# Side-chain swaps in an antibody Fv against a CRISPR-associated endonuclease

The target was a CRISPR-associated endonuclease, or possibly one domain of it.

Target sequence: MIKRKVTTDWIVRQIREGKAYRFYLTSDWQKVRDAKKAKEHYECERCRAVGKYSPCEAVHHKLYLKVRPDLALDINNLECLCKDCHYKEHHKYEPKKLKDEFAERW

Starting Fv, numbered sequentially along each chain: VH: QVQLVQSGAEVKKPGASVKVSCKAFGYTFTTNLLHWVRQAPGQGLEWVGWITLKEGETNYAQKFQGRVTMTRDTSISTAYMELSRLRSDDTAVYYCARPKKHSQGNDIWGQGTMVTVSS VL: DIQMTQSPSSVSASVGDRVTIACRASESIFKSLNWYQQRPGKAPQLLIYAANKLESGVPSRFSGSGSGTDFTLTINSLQPEDFATYYCQQIRDLPLTFGGGTKLEIK

In silico complex, binder last:
Amino acid sequence: MIKRKVTTDWIVRQIREGKAYRFYLTSDWQKVRDAKKAKEHYECERCRAVGKYSPCEAVHHKLYLKVRPDLALDINNLECLCKDCHYKEHHKYEPKKLKDEFAERW
Amino acid sequence: QVQLVQSGAEVKKPGASVKVSCKAFGYTFTTNLLHWVRQAPGQGLEWVGWITLKEGETNYAQKFQGRVTMTRDTSISTAYMELSRLRSDDTAVYYCARPKKHSQGNDIWGQGTMVTVSS
Amino acid sequence: DIQMTQSPSSVSASVGDRVTIACRASESIFKSLNWYQQRPGKAPQLLIYAANKLESGVPSRFSGSGSGTDFTLTINSLQPEDFATYYCQQIRDLPLTFGGGTKLEIK
Repeated sequence: MIKRKVTTDWIVRQIREGKAYRFYLTSDWQKVRDAKKAKEHYECERCRAVGKYSPCEAVHHKLYLKVRPDLALDINNLECLCKDCHYKEHHKYEPKKLKDEFAERW
Repeated sequence: QVQLVQSGAEVKKPGASVKVSCKAFGYTFTTNLLHWVRQAPGQGLEWVGWITLKEGETNYAQKFQGRVTMTRDTSISTAYMELSRLRSDDTAVYYCARPKKHSQGNDIWGQGTMVTVSS
Repeated sequence: DIQMTQSPSSVSASVGDRVTIACRASESIFKSLNWYQQRPGKAPQLLIYAANKLESGVPSRFSGSGSGTDFTLTINSLQPEDFATYYCQQIRDLPLTFGGGTKLEIK
């Protein structure tokens, strides 16, 4: 766990250095991630929207970290996804995305 | 009330540089990303890049990497975009724009700055 | 880079008509899509964000739909002020990219 104040500019520098995973190791991220899970009652939001239940397995940025680093800790930019919905979100890209998205599985 | 005001039109020769300014009014300058978008005459919109206004971190579209520099001066609430080694196909209107915190798109745009590159 | 394809490139219509504009992404962008209106000589204005959410102050005759790769903007009961060029924009990944535009003209 990295204990530091997360800023937009720090996130941009981490991404430029190929070290975006460091954001997901910060205590600031872990706090907002856990708050989001609790807010959504530990349920997948996409499944719930169609009347189904699945447990939340990952918390995902709606607007990706590289596009909107200023919204990285905004709970309204987060979405709880089950394993299947998280897989569908990321497997519409090339296989190399699995490596780039390792940190997002949290 | 909330407003982005850009510098005036410029005419340049190929090989020169241009620096466009974008001054913010009516909001806290350092809390947002600022985007630059251009539009060639009769053409569509093209994203050039963005800058963080607090510390000046940048991200440029690859096509402009090495020719564009974005800066800001927080003391006068002004951002700048400089494009070097100008070519005729850099002729365009250049816009600054900011994203809204709760929406995904740019809700405030400057009026645009026409840059004409001709011999 | 994510390519955005708009169709049609232009459309001629009358006041009161219903118009639908299509936008397709080269890969899934989920709902990371904006729609802009640009009147001649003016900067673009945000109409729709997150594929289907109206920006503040935008009339309810505008609506957006779609998810994934296929998106539409619908204008019900066209008004004189709606004759403009419309652009979609993906904000899923950098570089941010726009569709080629759709010019809506008075018949």

All structures and effects on binding described here were predicted by a model, and none was measured in a laboratory.

## 1. VH P99D

VH Pro99, in CDR-H3, rested against target Arg68 and was swapped for aspartate. The predicted effect was positive, and this candidate became the incumbent, the design on which further swaps were made. Asp99 stayed against Arg68 and added a salt bridge to it, while the VH Glu55 backbone lost a hydrogen bond to target Asp9. Pairing the arginine with an opposite charge probably explained the gain.

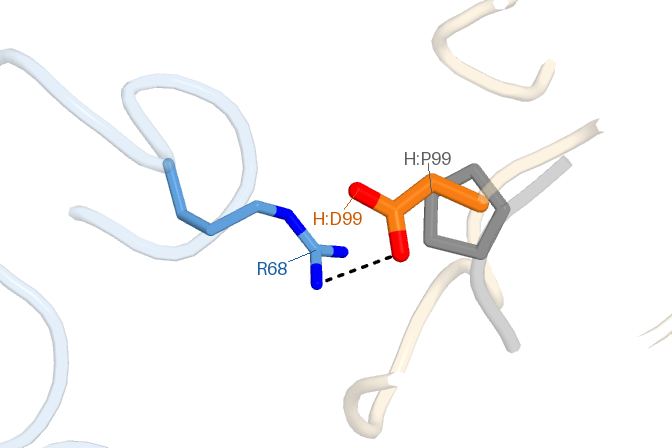
VH P99D beside target Arg68, with the old side chain in gray, the new one in orange and the target in blue. In every panel, a dashed line is a polar contact in that particular model; the discussion ignores those that don't recur across predictions.

## 2. VH T58W

Tryptophan replaced VH Thr58, a CDR-H2 residue whose backbone hydrogen-bonded to target Arg16. The candidate ranked better and took over as the incumbent. Trp58 kept that bond and also packed against Arg16. An indole ring offers a broad surface to arginine's long side chain, and this added contact was the likely benefit.

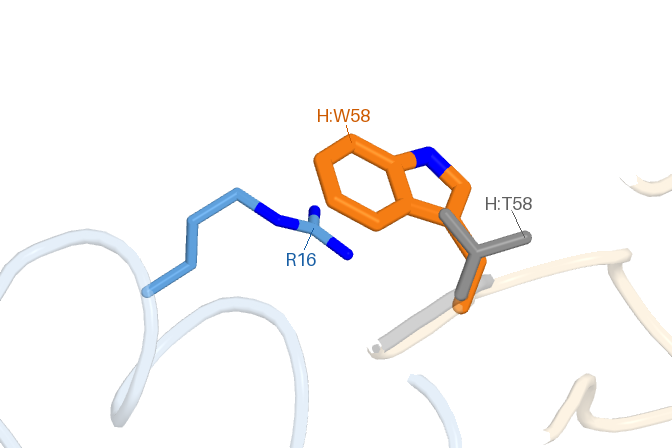
VH T58W with target Arg16.

## 3. VL S28Y

In CDR-L1, VL Ser28 touched target Tyr93 and was changed to tyrosine. The predicted effect was neutral, so the incumbent stayed. Tyr28 lay against target Lys92 instead, apparently trading one contact for another of similar worth.

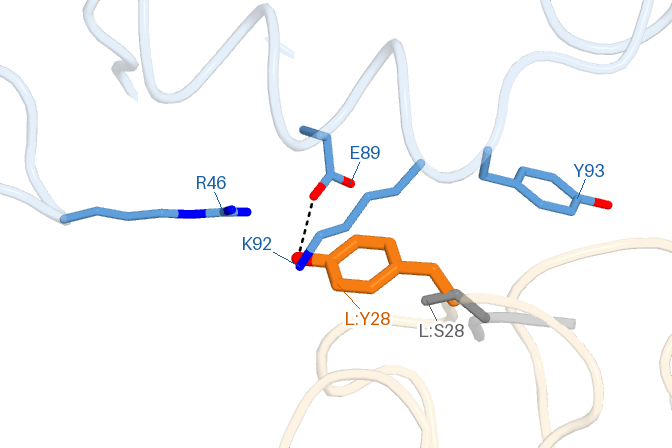
VL S28Y with target Arg46, Glu89, Lys92 and Tyr93.

## 4. VH E57L

Leucine replaced VH Glu57 in CDR-H2. The glutamate had formed salt bridges with target Arg13 and Arg16 and packed against Asp9, Val12 and Arg13. Its backbone also hydrogen-bonded to Asp9, although the two acidic side chains lay close together.

The swap was computed to be strongly unfavorable and was dropped. Leu57 touched target Thr8, Asp9 and Val12, but both salt bridges and the hydrogen bond were gone. Nonpolar contact and relief from the nearby negative charge seemed a poor exchange for pairing with two arginines on this helix.

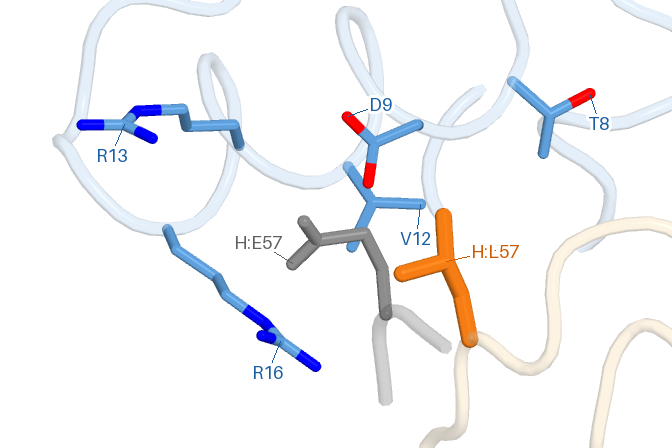
VH E57L with target Thr8, Asp9, Val12, Arg13 and Arg16.

## 5. VH Q104W

VH Gln104, which leaned on target Leu63 from CDR-H3, became tryptophan. The candidate ranked about level with the incumbent and was not adopted. Trp104 kept the Leu63 contact and also reached target Lys62. The contacts did not explain why the wider reach brought no gain.

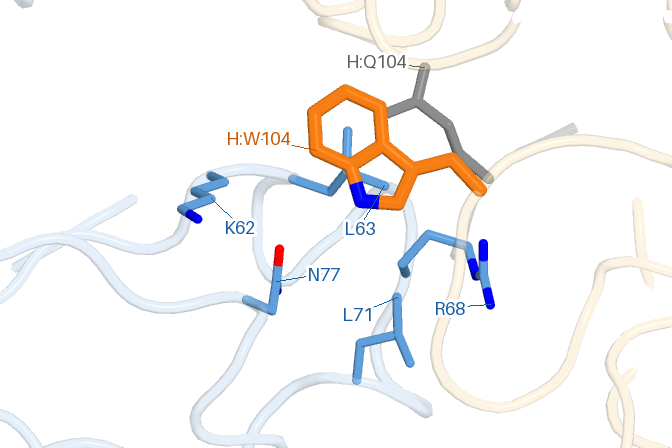
VH Q104W with target Lys62, Leu63, Arg68, Leu71 and Asn77.

## 6. VH S103I

Isoleucine replaced VH Ser103 in CDR-H3, where the backbone had hydrogen-bonded to target Arg68. By the model, this candidate was much less likely to bind, and it was set aside. Ile103 only grazed Arg68, and the backbone bond from VH Glu57 to target Asp9 also disappeared. Because serine's bond had come from its main chain, the harm was probably indirect: a bulky, branched side chain may have disturbed the loop's shape.

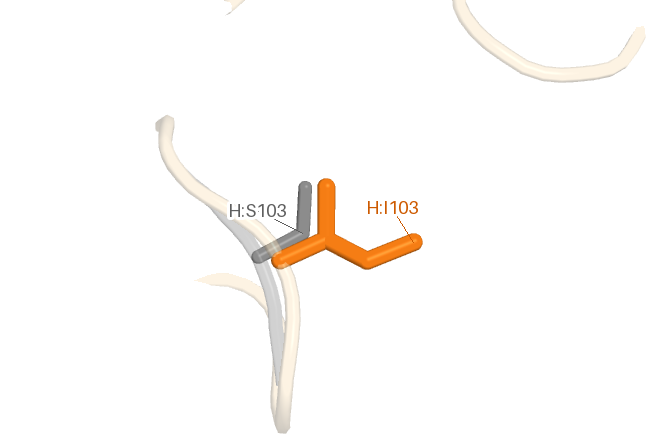
VH S103I, with no target residue near enough to be drawn.

## 7. VH E57R

VH Glu57, bridging target Arg13 and Arg16 while lying near Asp9, was swapped for arginine. The predicted effect was strongly negative, and the incumbent kept its glutamate. Arg57 formed a salt bridge with Asp9 but brought positive charge close to both target arginines. VH Trp50 also lost contact with target Val12, and VH Thr52 lost its hydrogen bond to Asp9. Together with the leucine result, this suggested that complementing the two arginines mattered more than complementing the aspartate.

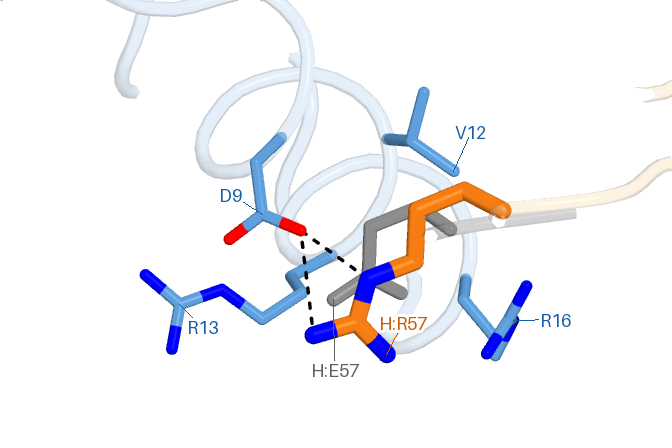
VH E57R with target Asp9, Val12, Arg13 and Arg16.

## 8. VH E57L/VL S28Y

This candidate combined leucine in place of VH Glu57, the partner of target Arg13 and Arg16, with tyrosine in place of VL Ser28, which touched target Tyr93. It ranked worse than the incumbent and was not kept. Leu57 contacted only target Asp9 and Val12, while Tyr28 remained on Tyr93. A hydrogen bond from VH Trp50 to the backbone of target Val67 was also lost. The missing salt bridges were again the likely cause, though the contacts did not show why the penalty was smaller than for E57L alone.

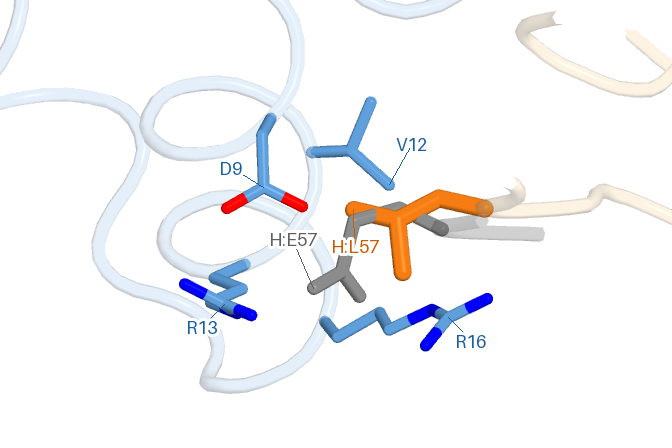
VH E57L with target Asp9, Val12, Arg13 and Arg16.

## 9. VH D99E/VL R92Q

VH Asp99, salt-bridged to target Arg68, was lengthened to glutamate. In CDR-L3, VL Arg92, which packed against and hydrogen-bonded to target Tyr64, became glutamine. The pair was computed to be highly unfavorable, leaving the incumbent in place.

Both new residues preserved those interactions. Elsewhere, VH Leu33 and the VH Lys101 backbone gained contacts with Arg68, whereas VH Trp50 left target Val12 and VH Thr52 lost its hydrogen bond to target Asp9. The longer acid may have shifted VH, or the VL charge may have mattered, but neither swap was tested alone.

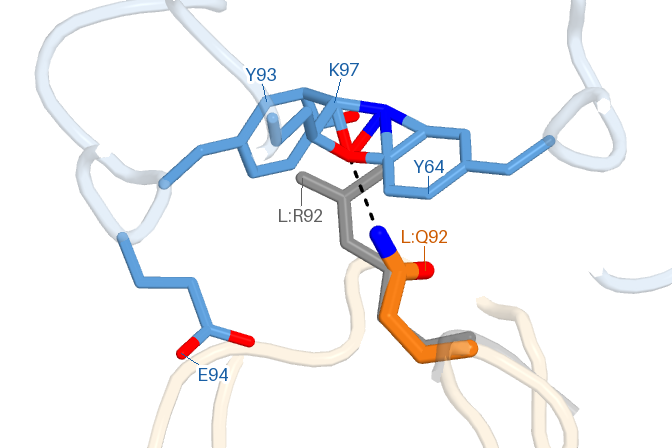
VL R92Q with target Tyr64, Tyr93, Glu94 and Lys97.

## 10. VH Q104W/VL S28Y

Tryptophan replaced VH Gln104, next to target Leu63, and tyrosine replaced VL Ser28, next to target Tyr93. By the model, the candidate was about as likely to bind as the incumbent, which was retained. Trp104 touched target Lys62 and Leu63, and Tyr28 touched target Lys92, just as in the single swaps. There was no sign that the two reinforced each other.

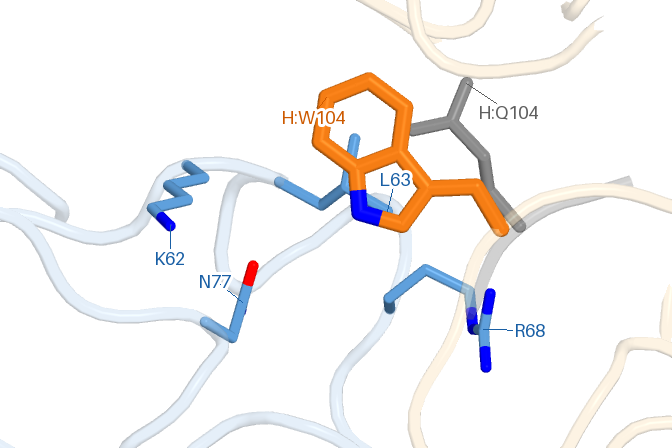
VH Q104W with target Lys62, Leu63, Arg68 and Asn77.

## 11. VH D99P

VH Asp99, the charge partner of target Arg68, was returned to the original proline. The predicted effect was negative, so aspartate stayed. Pro99 still touched Arg68 but could not form a salt bridge. Neighboring contacts also rearranged: VH Trp50 lost its hold on target Val12 and its hydrogen bond to Val67, and VH Glu55 lost a salt bridge with target Arg13. The reversal supported the inference that charge pairing was useful at this position.

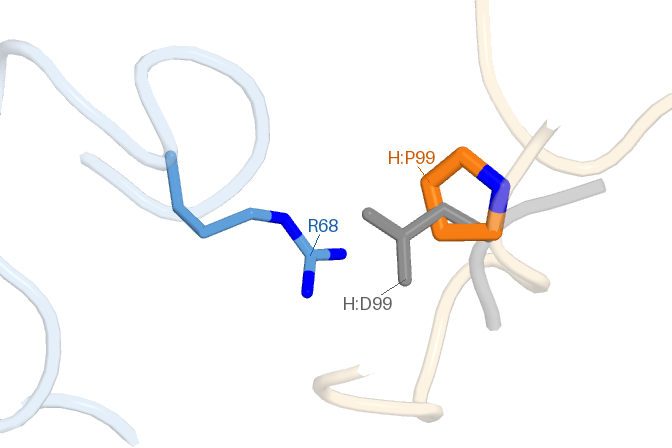
VH D99P with target Arg68.

## 12. VL S28Y/S32N

Two CDR-L1 serines changed together. VL Ser28, against target Tyr93, became tyrosine, and VL Ser32, in only faint contact with target Lys62 and Leu63, became asparagine. The combination was computed to be favorable and became the incumbent.

Asn32 hydrogen-bonded to the Lys62 backbone, while Tyr28 hydrogen-bonded to target Glu89 and packed against Glu89 and Lys92. Since S28Y alone had been neutral, the gain appeared to need Asn32, whose longer amide could plausibly span a gap that serine could not. S32N was never tried alone, so it may have acted independently or in concert with the tyrosine.

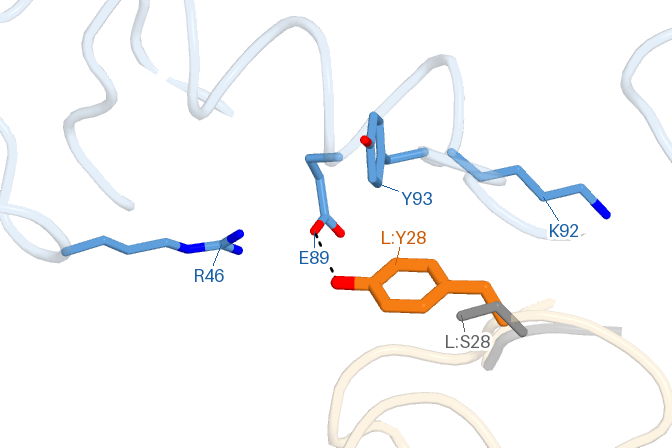
VL S28Y with target Arg46, Glu89, Lys92 and Tyr93.

## 13. VH D99K

Lysine replaced VH Asp99, reversing the charge that had paired with target Arg68. This candidate ranked far worse and was discarded. Lys99 still lay against Arg68, now placing two positive groups together. Several other links gave way, including VH Leu33 to target Asp70 and the salt bridge from VH Glu55 to target Arg13. Repulsion on top of the lost charge pair probably explained why lysine cost more than uncharged proline had.

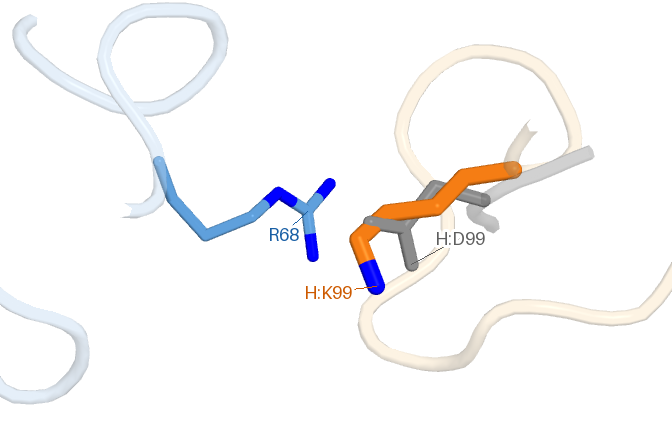
VH D99K with target Arg68.

## 14. VL N32D

VL Asn32, hydrogen-bonded to the backbone of target Lys62, was swapped for the similarly shaped aspartate. The model rated the candidate less likely to bind, and asparagine was retained. Asp32 merely brushed target Lys62 and Leu63. VL Tyr28 also lost its contacts with target Glu89, and VH Trp50 its hydrogen bond to target Val67. An amide can donate a hydrogen bond to a backbone carbonyl and a carboxylate cannot, which suggested that this position needed a donor with enough reach.

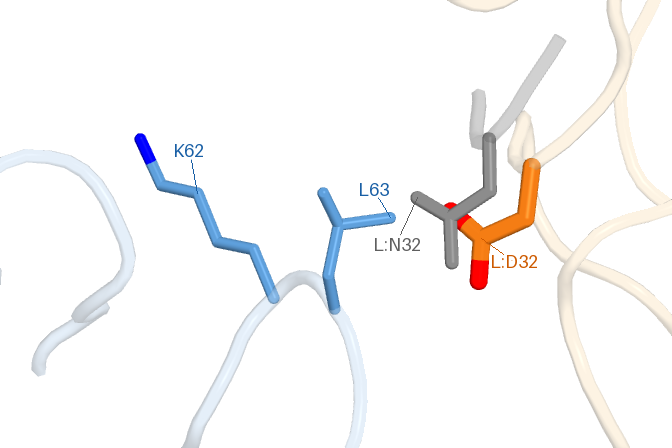
VL N32D with target Lys62 and Leu63.

## 15. VH W50L

Leucine replaced VH Trp50 in CDR-H2, which had packed against target Val12 and Pro69 and hydrogen-bonded to the Val67 backbone. The swap was computed to be unfavorable, and the incumbent stood. Leu50 made no consistent contact with the target. VH Leu33 and Thr52 picked up Pro69 and Val12, respectively, but VH Glu55 lost its bridge to target Arg13 and VH His102 its hydrogen bond to target Asp74. Leucine was probably too small to fill the space, and it lacked the indole's hydrogen-bond donor.

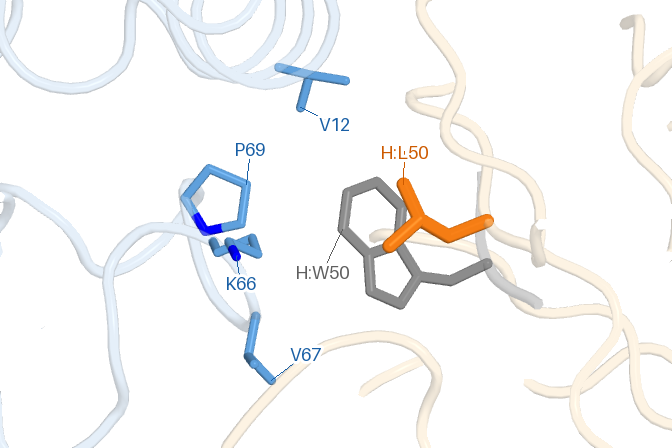
VH W50L with target Val12, Lys66, Val67 and Pro69.

## Resulting design and target preferences

Candidate 12 was the best overall, carrying VH P99D/T58W and VL S28Y/S32N. It ranked far better than the starting Fv, and its interface was predicted with confidence.

Final sequence: VH: QVQLVQSGAEVKKPGASVKVSCKAFGYTFTTNLLHWVRQAPGQGLEWVGWITLKEGEWNYAQKFQGRVTMTRDTSISTAYMELSRLRSDDTAVYYCARDKKHSQGNDIWGQGTMVTVSS VL: DIQMTQSPSSVSASVGDRVTIACRASEYIFKNLNWYQQRPGKAPQLLIYAANKLESGVPSRFSGSGSGTDFTLTINSLQPEDFATYYCQQIRDLPLTFGGGTKLEIK

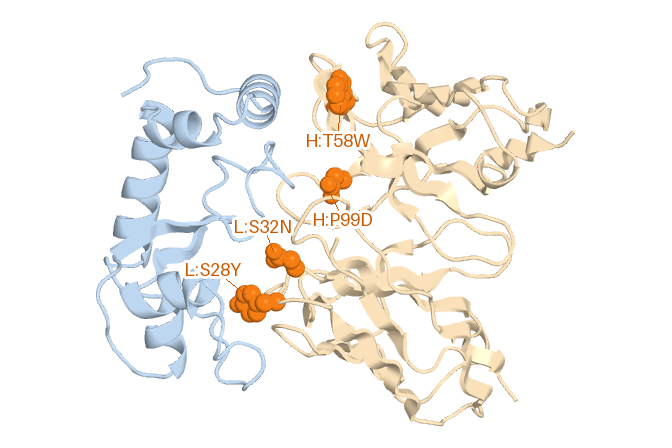
The whole final complex, with the target in pale blue, the Fv in pale orange and the side chains that differ from the start as orange spheres.

The predictions favored acidic side chains facing the target's arginines: VH Glu57 for Arg13 and Arg16 on the helix, and VH Asp99 for Arg68 in the loop. Around these pairs they favored large aromatic residues, with VH Trp50 spanning target Val12 and Pro69 and VH Trp58 lying against target Arg16. In VL, they preferred a neutral hydrogen-bond donor, Asn32, at the target's Lys62 backbone, accompanied by Tyr28 near target Glu89.

The predictions disfavored removing or reversing the charge at VH 57 or 99, shrinking VH Trp50 to leucine, replacing the small VH Ser103 with isoleucine, and placing an acid at VL 32. The paired swap VH D99E/VL R92Q was also costly despite keeping its local contacts. Added aromatic bulk at VH 104 or VL 28 brought no predicted benefit by itself.